# A nanobody at the surface of methyltransferase G

The starting design is a 125-residue nanobody set against loops, strands and a helix of ribosomal RNA small subunit methyltransferase G from Actinomycetota.

Target sequence: MAVSHSAALSCCRPPDTVSRETALLPSAAFHVKRDPLQQFLDVITDASQRLVADKSPAALAGHVTDARNSLPLLVGETGPLIDVGTGAGFPGVPLLLDRPELSGVLLDSRARRCEHLQEVVDRCDLHDRVEVVNLRVEEYAHGAGREAFGIAVARALAPPPVAIEFCLPLLRRGGVFVIHAGAVDADQLEQAAQALAGTVEQIVPVAGFSQRSQVVIRKQGPTPAQYPRRANAIAREPLVRPAD

Starting nanobody: EVQLQASGGGFVQPGGSLRLSCAASGYTSGINILGWFRQAPGKEREFVSAIGWRGDGRTYYADSVKGRFTISRDNSKNTVYLQMNSLRAEDTATYYCAPGPFVGGRLYPGNESYWGQGTQVTVSS

Here is the predicted structure of the unmutated complex.
Amino acid sequence: MAVSHSAALSCCRPPDTVSRETALLPSAAFHVKRDPLQQFLDVITDASQRLVADKSPAALAGHVTDARNSLPLLVGETGPLIDVGTGAGFPGVPLLLDRPELSGVLLDSRARRCEHLQEVVDRCDLHDRVEVVNLRVEEYAHGAGREAFGIAVARALAPPPVAIEFCLPLLRRGGVFVIHAGAVDADQLEQAAQALAGTVEQIVPVAGFSQRSQVVIRKQGPTPAQYPRRANAIAREPLVRPAD
Amino acid sequence: EVQLQASGGGFVQPGGSLRLSCAASGYTSGINILGWFRQAPGKEREFVSAIGWRGDGRTYYADSVKGRFTISRDNSKNTVYLQMNSLRAEDTATYYCAPGPFVGGRLYPGNESYWGQGTQVTVSS
Repeated sequence: MAVSHSAALSCCRPPDTVSRETALLPSAAFHVKRDPLQQFLDVITDASQRLVADKSPAALAGHVTDARNSLPLLVGETGPLIDVGTGAGFPGVPLLLDRPELSGVLLDSRARRCEHLQEVVDRCDLHDRVEVVNLRVEEYAHGAGREAFGIAVARALAPPPVAIEFCLPLLRRGGVFVIHAGAVDADQLEQAAQALAGTVEQIVPVAGFSQRSQVVIRKQGPTPAQYPRRANAIAREPLVRPAD
Repeated sequence: EVQLQASGGGFVQPGGSLRLSCAASGYTSGINILGWFRQAPGKEREFVSAIGWRGDGRTYYADSVKGRFTISRDNSKNTVYLQMNSLRAEDTATYYCAPGPFVGGRLYPGNESYWGQGTQVTVSS
């Protein structure tokens, strides 16, 4: 049961927007059928915290497009989905909105981010299928999240071998981790994936960007019990050695 | 990893009561929610109840048990309890506890080996 109190918070209008679309529309009655993606972006724009560097409509649209680049890689994959270190809600929220049959978790270790994410869940009518979890990934992956997910996604979480160590323990066998990465070393990624009972299935260049890729890693078996390790152990003994 | 031990099952007449316990050990800091599900022979697993492990302890119940079952927690003992009142023959099952995620009305328990054997509840005259 959700108890909703409309407190004295009044963010009835974005301070800087006179968009061409809204200038041509009747007042608020025209928006009786809310667009959840626009609701998500409005929550980001209206937030008092700085959730993204650039809140302009063009920059936010770019984040949505970036998230949606993963959709072809997720065809045929089943949930639940987890977005690890989701921050403002990218890439997880656009993906969950575009795949309404999926349930999902938005994981962030920062309490104020999780407050924002809860508002997103409420405003986008996601509360029946999306949970916000305020835990560190290494704790969650040794606890409730261990091998519980069919899909894991992350953006800007950590260098790819570290992101693999954090995210593969969340996947059941046959699950998939999709990471947005810069330039990648395929042998390095495979080495990290194999340590975590997975394998690199695809590396897909992002069109127009020679140094951006999406990497698809498939979970093939049970996670070795030591993983994920604590951050200082990862730093001391990385899964993948730095290049000579 | 989390280890879970369910106990407190038994044989009871219709209308009777039982209290189940789920004791958690290991990486309990990684638990955000604990839940109960049940499975009778030849039937699919059914969600029963869940409680938030952290925060305010929000509770959830399947429609079939609302008003009869009460879930509670004692975090000082790392234990969740399920008080089952007004038991009926259809409540007969093996009861398992599992950590979350609980999303979309379902528990998504990971590797079932973490849950232990469960505890049998039999309601029969």

Numbering is sequential along each chain, not by an antibody scheme. In the nanobody's third binding loop, CDR3, Pro99 rests on target Ala144, Pro101 lies against target Val105, Ala148 and Phe149, and Gly104 shares a backbone hydrogen bond with target Asp128. In CDR1, Gly30 bonds likewise to target Ala144, while Asn32 hydrogen-bonds to target Glu131.

All structures and effects here are computed, not measured, with each outcome drawn from a comparison of predicted interfaces. Every variant carries mutations in the nanobody and is judged against the parent sequence, the best design up to that point.

## CDR3 and its neighbours along the target's loops

The first variant has valine in place of Arg58, which makes no lasting target contact, and methionine in place of Pro99, which rests on target Ala144. It scores far below the parent sequence, with no reliable binding arrangement. Losing the proline may disturb CDR3, though the two mutations cannot be separated.

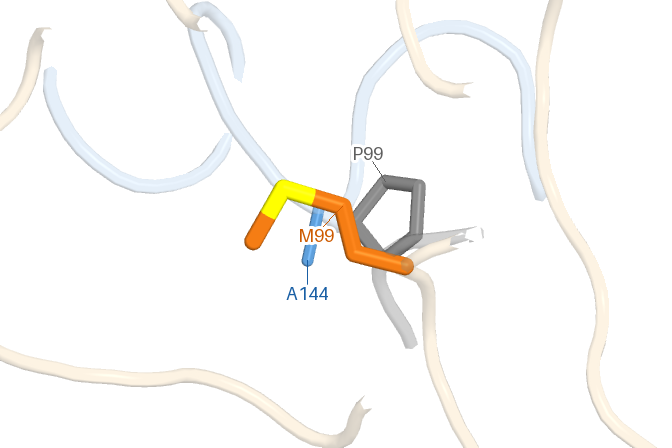
Methionine in place of Pro99 near target Ala144, with the old side chain gray, the new one orange and the target blue. Throughout, dashed lines are the polar contacts of just the one model drawn; the text follows the consensus of the predictions, so the two can differ.

Next comes tyrosine in place of Phe102, which only grazes target Glu131. Predicted affinity increases, and this becomes the parent sequence. The tyrosine is just as peripheral, but elsewhere the binder's Asn111 gains a hydrogen bond to target Glu147, while its Val103 leaves target Val130. The added hydroxyl may act indirectly, through how the loop settles.

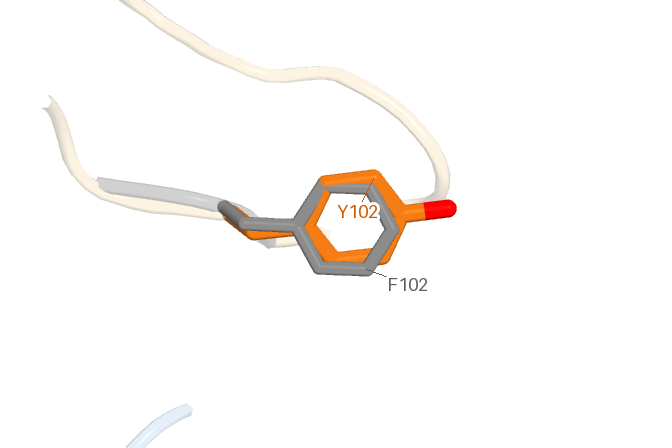
Tyrosine in place of Phe102, with no target residue near enough to draw.

Proline in place of Gly104 alters the residue whose backbone bonds to target Asp128. Predicted affinity decreases sharply, and the nanobody cannot be placed with confidence. Proline lacks an amide hydrogen and restricts backbone angles, and either property could spoil that bond.

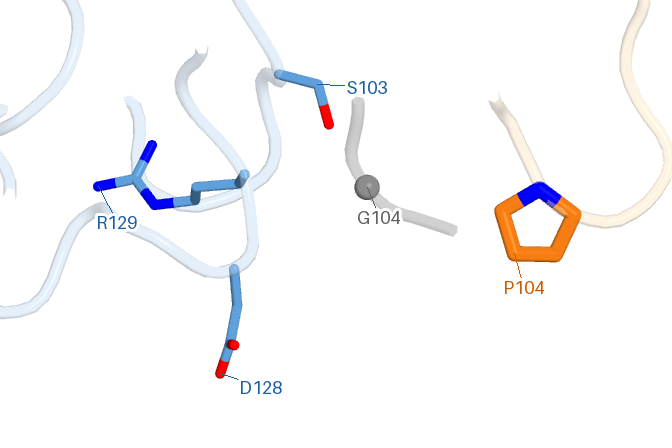
Proline in place of Gly104, overlaid on the parent's pose beside target Ser103, Asp128 and Arg129.

Another variant combines valine in place of Pro101, which lies on target Ala148 and Phe149, with histidine in place of Gly110, which skims target Arg146, Glu147 and Ala148. The pair scores far below the parent, and its docking is uncertain. Proline and glycine both shape loops, so either loss could distort CDR3.

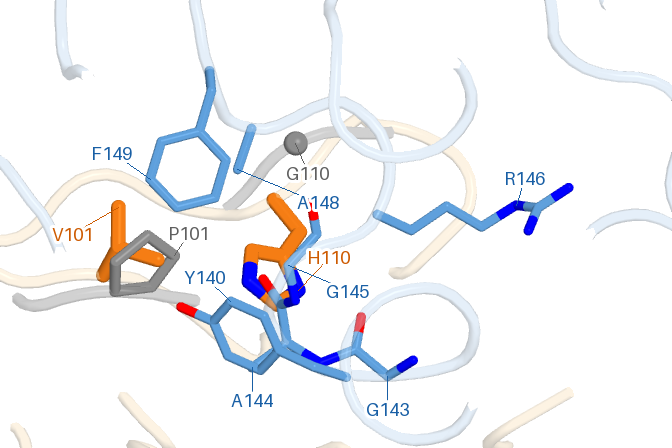
Valine in place of Pro101 and histidine in place of Gly110, overlaid on the parent's pose with target Tyr140, Gly143 to Arg146, Ala148 and Phe149.

Phenylalanine in place of Pro99 changes the contact with target Ala144, this time on its own. The result is a large decrease in predicted affinity, without a dependable complex. An aromatic ring may be too bulky here, or the loop may need proline's stiffness.

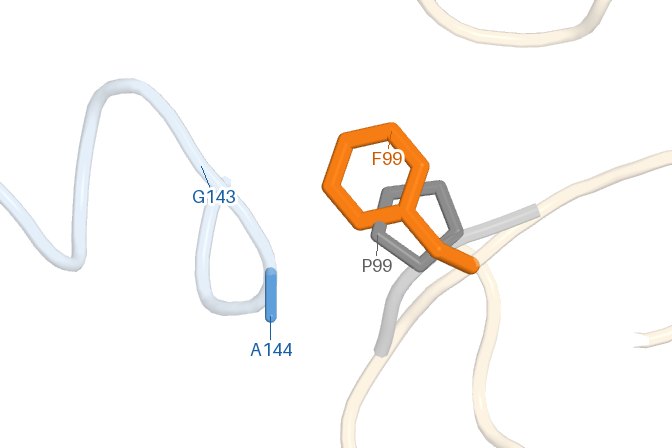
Phenylalanine in place of Pro99 beside target Gly143 and Ala144.

Phenylalanine in place of Tyr102 restores the original residue near target Glu131, while tyrosine in place of Gly104 changes the backbone partner of target Asp128. This variant scores far below the parent and finds no convincing seat. Since the starting design docks with Phe102, the loss of glycine is the likelier cause.

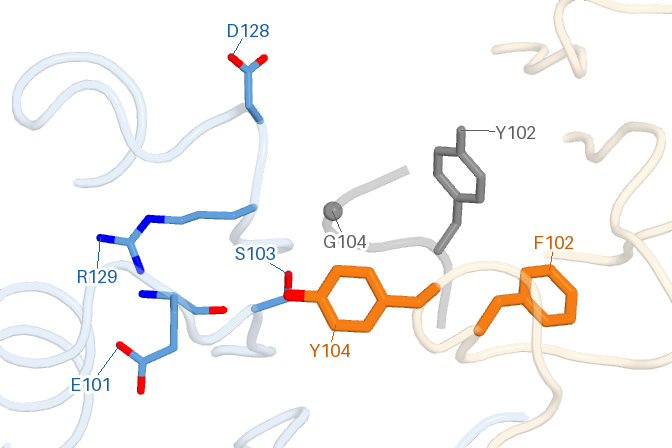
Tyrosine in place of Gly104 and phenylalanine in place of Tyr102, overlaid on the parent's pose with target Glu101, Ser103, Asp128 and Arg129.

Tyrosine in place of Gly104, by target Asp128, is then paired with alanine in place of Pro101, on target Ala148 and Phe149. Predicted affinity decreases steeply, leaving no trustworthy contacts to read. Alanine offers less nonpolar surface and tyrosine may crowd the loop, but their shares are unknown.

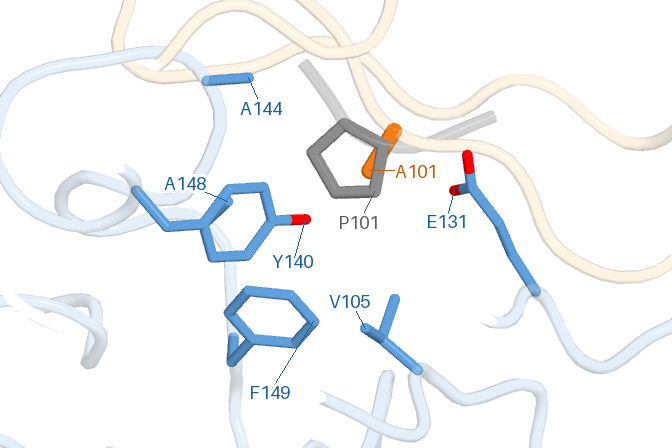
Alanine in place of Pro101, overlaid on the parent's pose among target Val105, Glu131, Tyr140, Ala144, Ala148 and Phe149.

## The target's helix and its Glu147 loop

Arginine in place of Tyr27, which leans on target Glu139 and His142, comes with leucine in place of Pro99, on target Ala144. The variant scores below the parent. Arg27 packs against target His142 and hydrogen-bonds to it, and Leu99 covers target Gly143 and Ala144. A larger residue can therefore fit at binder position 99, at least in this pairing. The cost may lie in lost proline rigidity or lost aromatic packing.

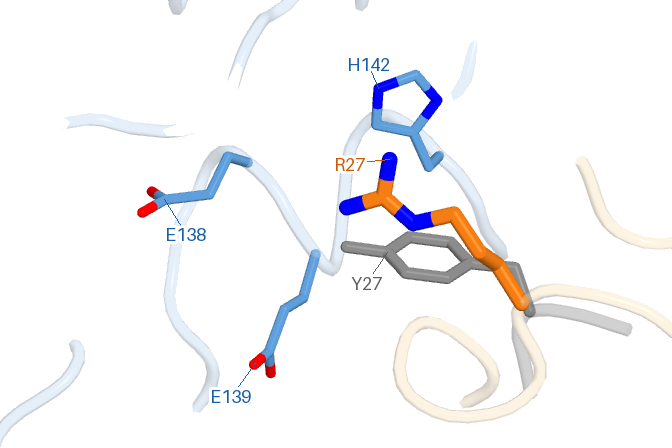
Arginine in place of Tyr27 beside target Glu138, Glu139 and His142.

The following variant carries glutamate in place of Ser29, which brushes target Leu135 and Glu139, and tryptophan in place of Asn111, which hydrogen-bonds to target Glu147. It scores far below the parent, with its position unresolved. Repulsion from target Glu139 and the bulk of tryptophan are both plausible causes.

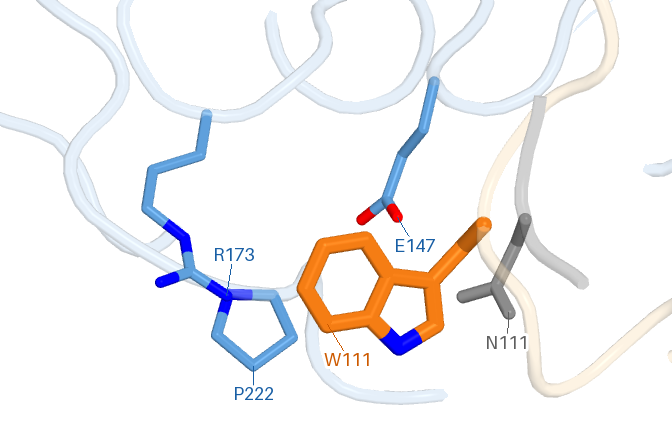
Tryptophan in place of Asn111 near target Glu147, Arg173 and Pro222.

Arginine in place of Asn111 changes only the partner of target Glu147. Predicted affinity decreases. The arginine forms a salt bridge with that glutamate, a backbone hydrogen bond with target Arg146 and a hydrogen bond to the backbone of target Thr223. It also brings positive charge close to target Arg146, which may outweigh those gains.

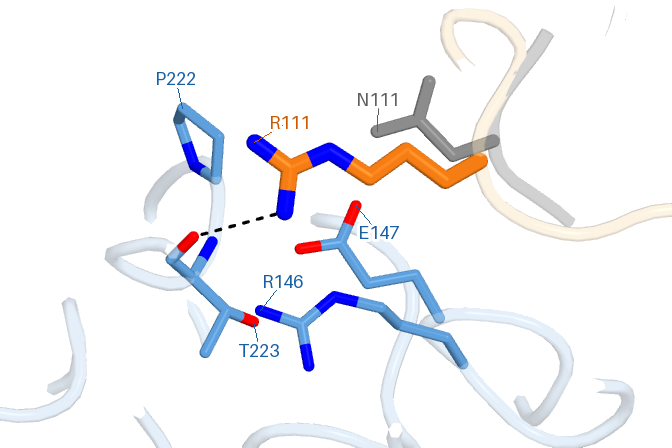
Arginine in place of Asn111 with target Arg146, Glu147, Pro222 and Thr223.

## The target's Glu131 strand and the interface rim

Valine in place of Ile33, which lightly touches target Glu131, accompanies arginine in place of Gly52, which has no consistent contact. Predicted affinity increases, and both mutations enter the parent sequence. Arg52 forms a salt bridge with target Glu131, while Val33 only skims target Glu131 and Ala144. The binder's Tyr27 loses its packing on target Glu139, and its Asn111 loses the bond to target Glu147. Charge pairing is an attractive explanation for the gain, although neither mutation is tested alone.

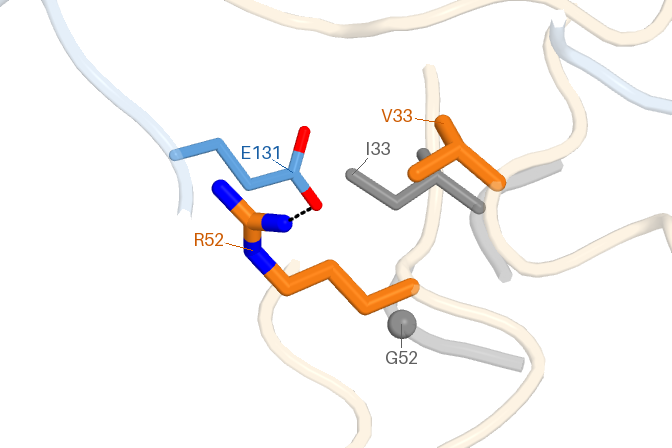
Valine in place of Ile33 and arginine in place of Gly52, with target Glu131.

Phenylalanine in place of Leu107 alters a CDR3 residue with no regular partner on the target. The variant scores above the parent and replaces it. Phe107 also makes no steady contact, and the binder's Asn32 loses its hydrogen bond to target Glu131, so the contacts do not explain the gain.

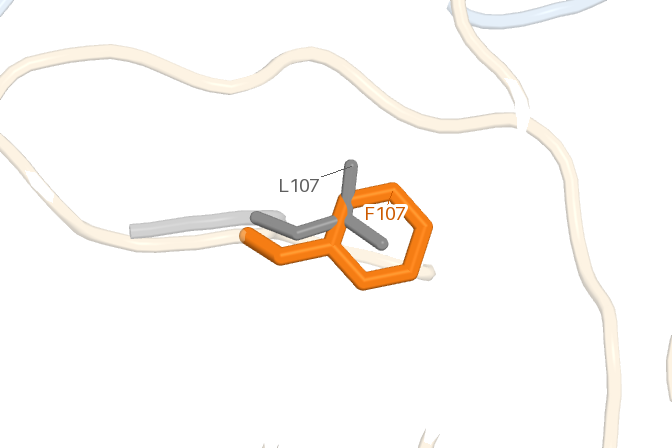
Phenylalanine in place of Leu107, with no target residue close enough to show.

## The loops facing target Leu135 and Glu139

Asparagine in place of Gly30 adds a side chain where the binder's backbone bonds to target Ala144. Predicted affinity decreases greatly, and no clear binding mode emerges. This close approach probably depends on glycine's small size or backbone freedom.

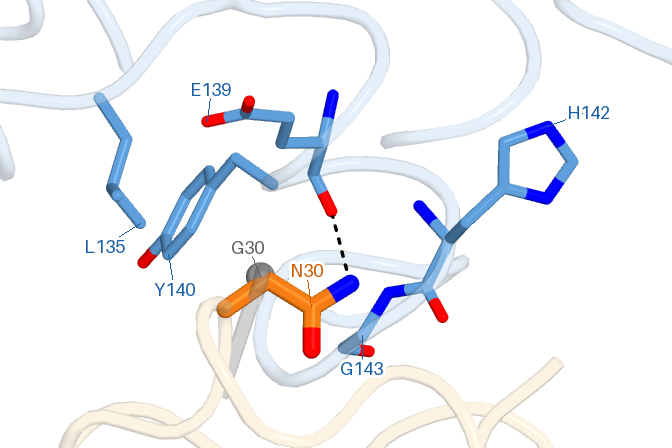
Asparagine in place of Gly30 among target Leu135, Glu139, Tyr140, His142 and Gly143.

Asparagine in place of Arg54 changes a residue that lies on target Leu135 in the starting design but has no stable contact in the current parent. The variant scores about level with the parent and is not carried forward. Asn54 merely grazes target Leu135, suggesting that the position contributes little.

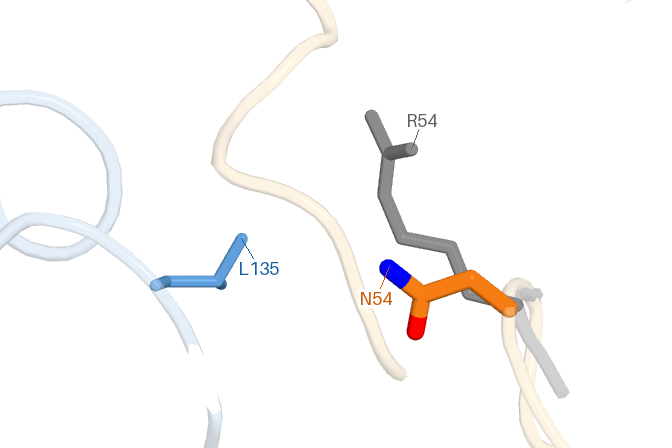
Asparagine in place of Arg54 near target Leu135.

Phenylalanine in place of Tyr27, which again rests on target Glu139 in this parent, is combined with serine in place of Gly104, now only in light contact with target Ser103, Asp128 and Arg129. The variant scores far below the parent and has no reliable placement. This fits the other replacements of Gly104, though losing the tyrosine hydroxyl may also matter.

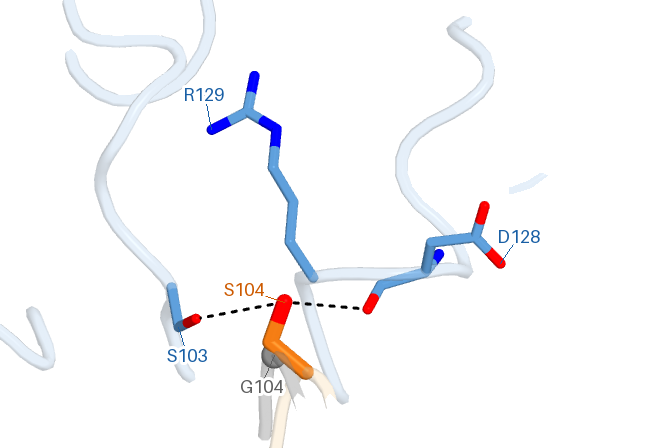
Serine in place of Gly104 beside target Ser103, Asp128 and Arg129.

## What the target surface asks of a binder

The best design carries Val33, Arg52, Tyr102 and Phe107. It scores far above the starting design, and its interface is predicted with confidence.

Final sequence: EVQLQASGGGFVQPGGSLRLSCAASGYTSGINVLGWFRQAPGKEREFVSAIRWRGDGRTYYADSVKGRFTISRDNSKNTVYLQMNSLRAEDTATYYCAPGPYVGGRFYPGNESYWGQGTQVTVSS

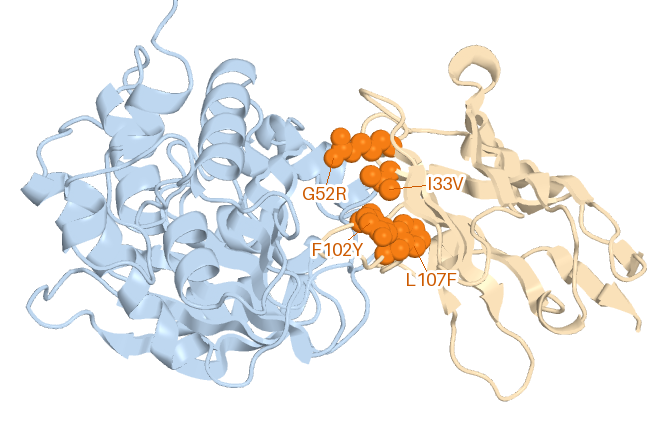
The whole final complex, with the target pale blue, the nanobody pale orange and the side chains that differ from the start as orange spheres.

The predictions favor compact, rigid packing from CDR3, with Pro99 on target Gly143 and Ala144 and Pro101 on target Ala148 and Phe149. They favor glycine at binder position 30, bonded through its backbone to target Ala144, and at position 104, despite its light contact. Arg52, tested only alongside Val33, supplies a positive partner for target Glu131. The binder's Tyr102 and Phe107 are preferred for reasons the contacts leave open.

Around this core, Tyr27 meets target Glu139, Tyr108 meets target Pro80, and Tyr114 lies on target His142, Gly143 and Arg146. The binder's Asn32 rests on target Leu135, and its Val103 on target Ser103 and Glu131. Of these positions, only 27 is varied, and never alone. At binder position 111, beside target Arg146, neutral asparagine is favored over arginine.

The predictions argue against replacing those prolines and glycines, and against adding a salt bridge that also puts like charges side by side.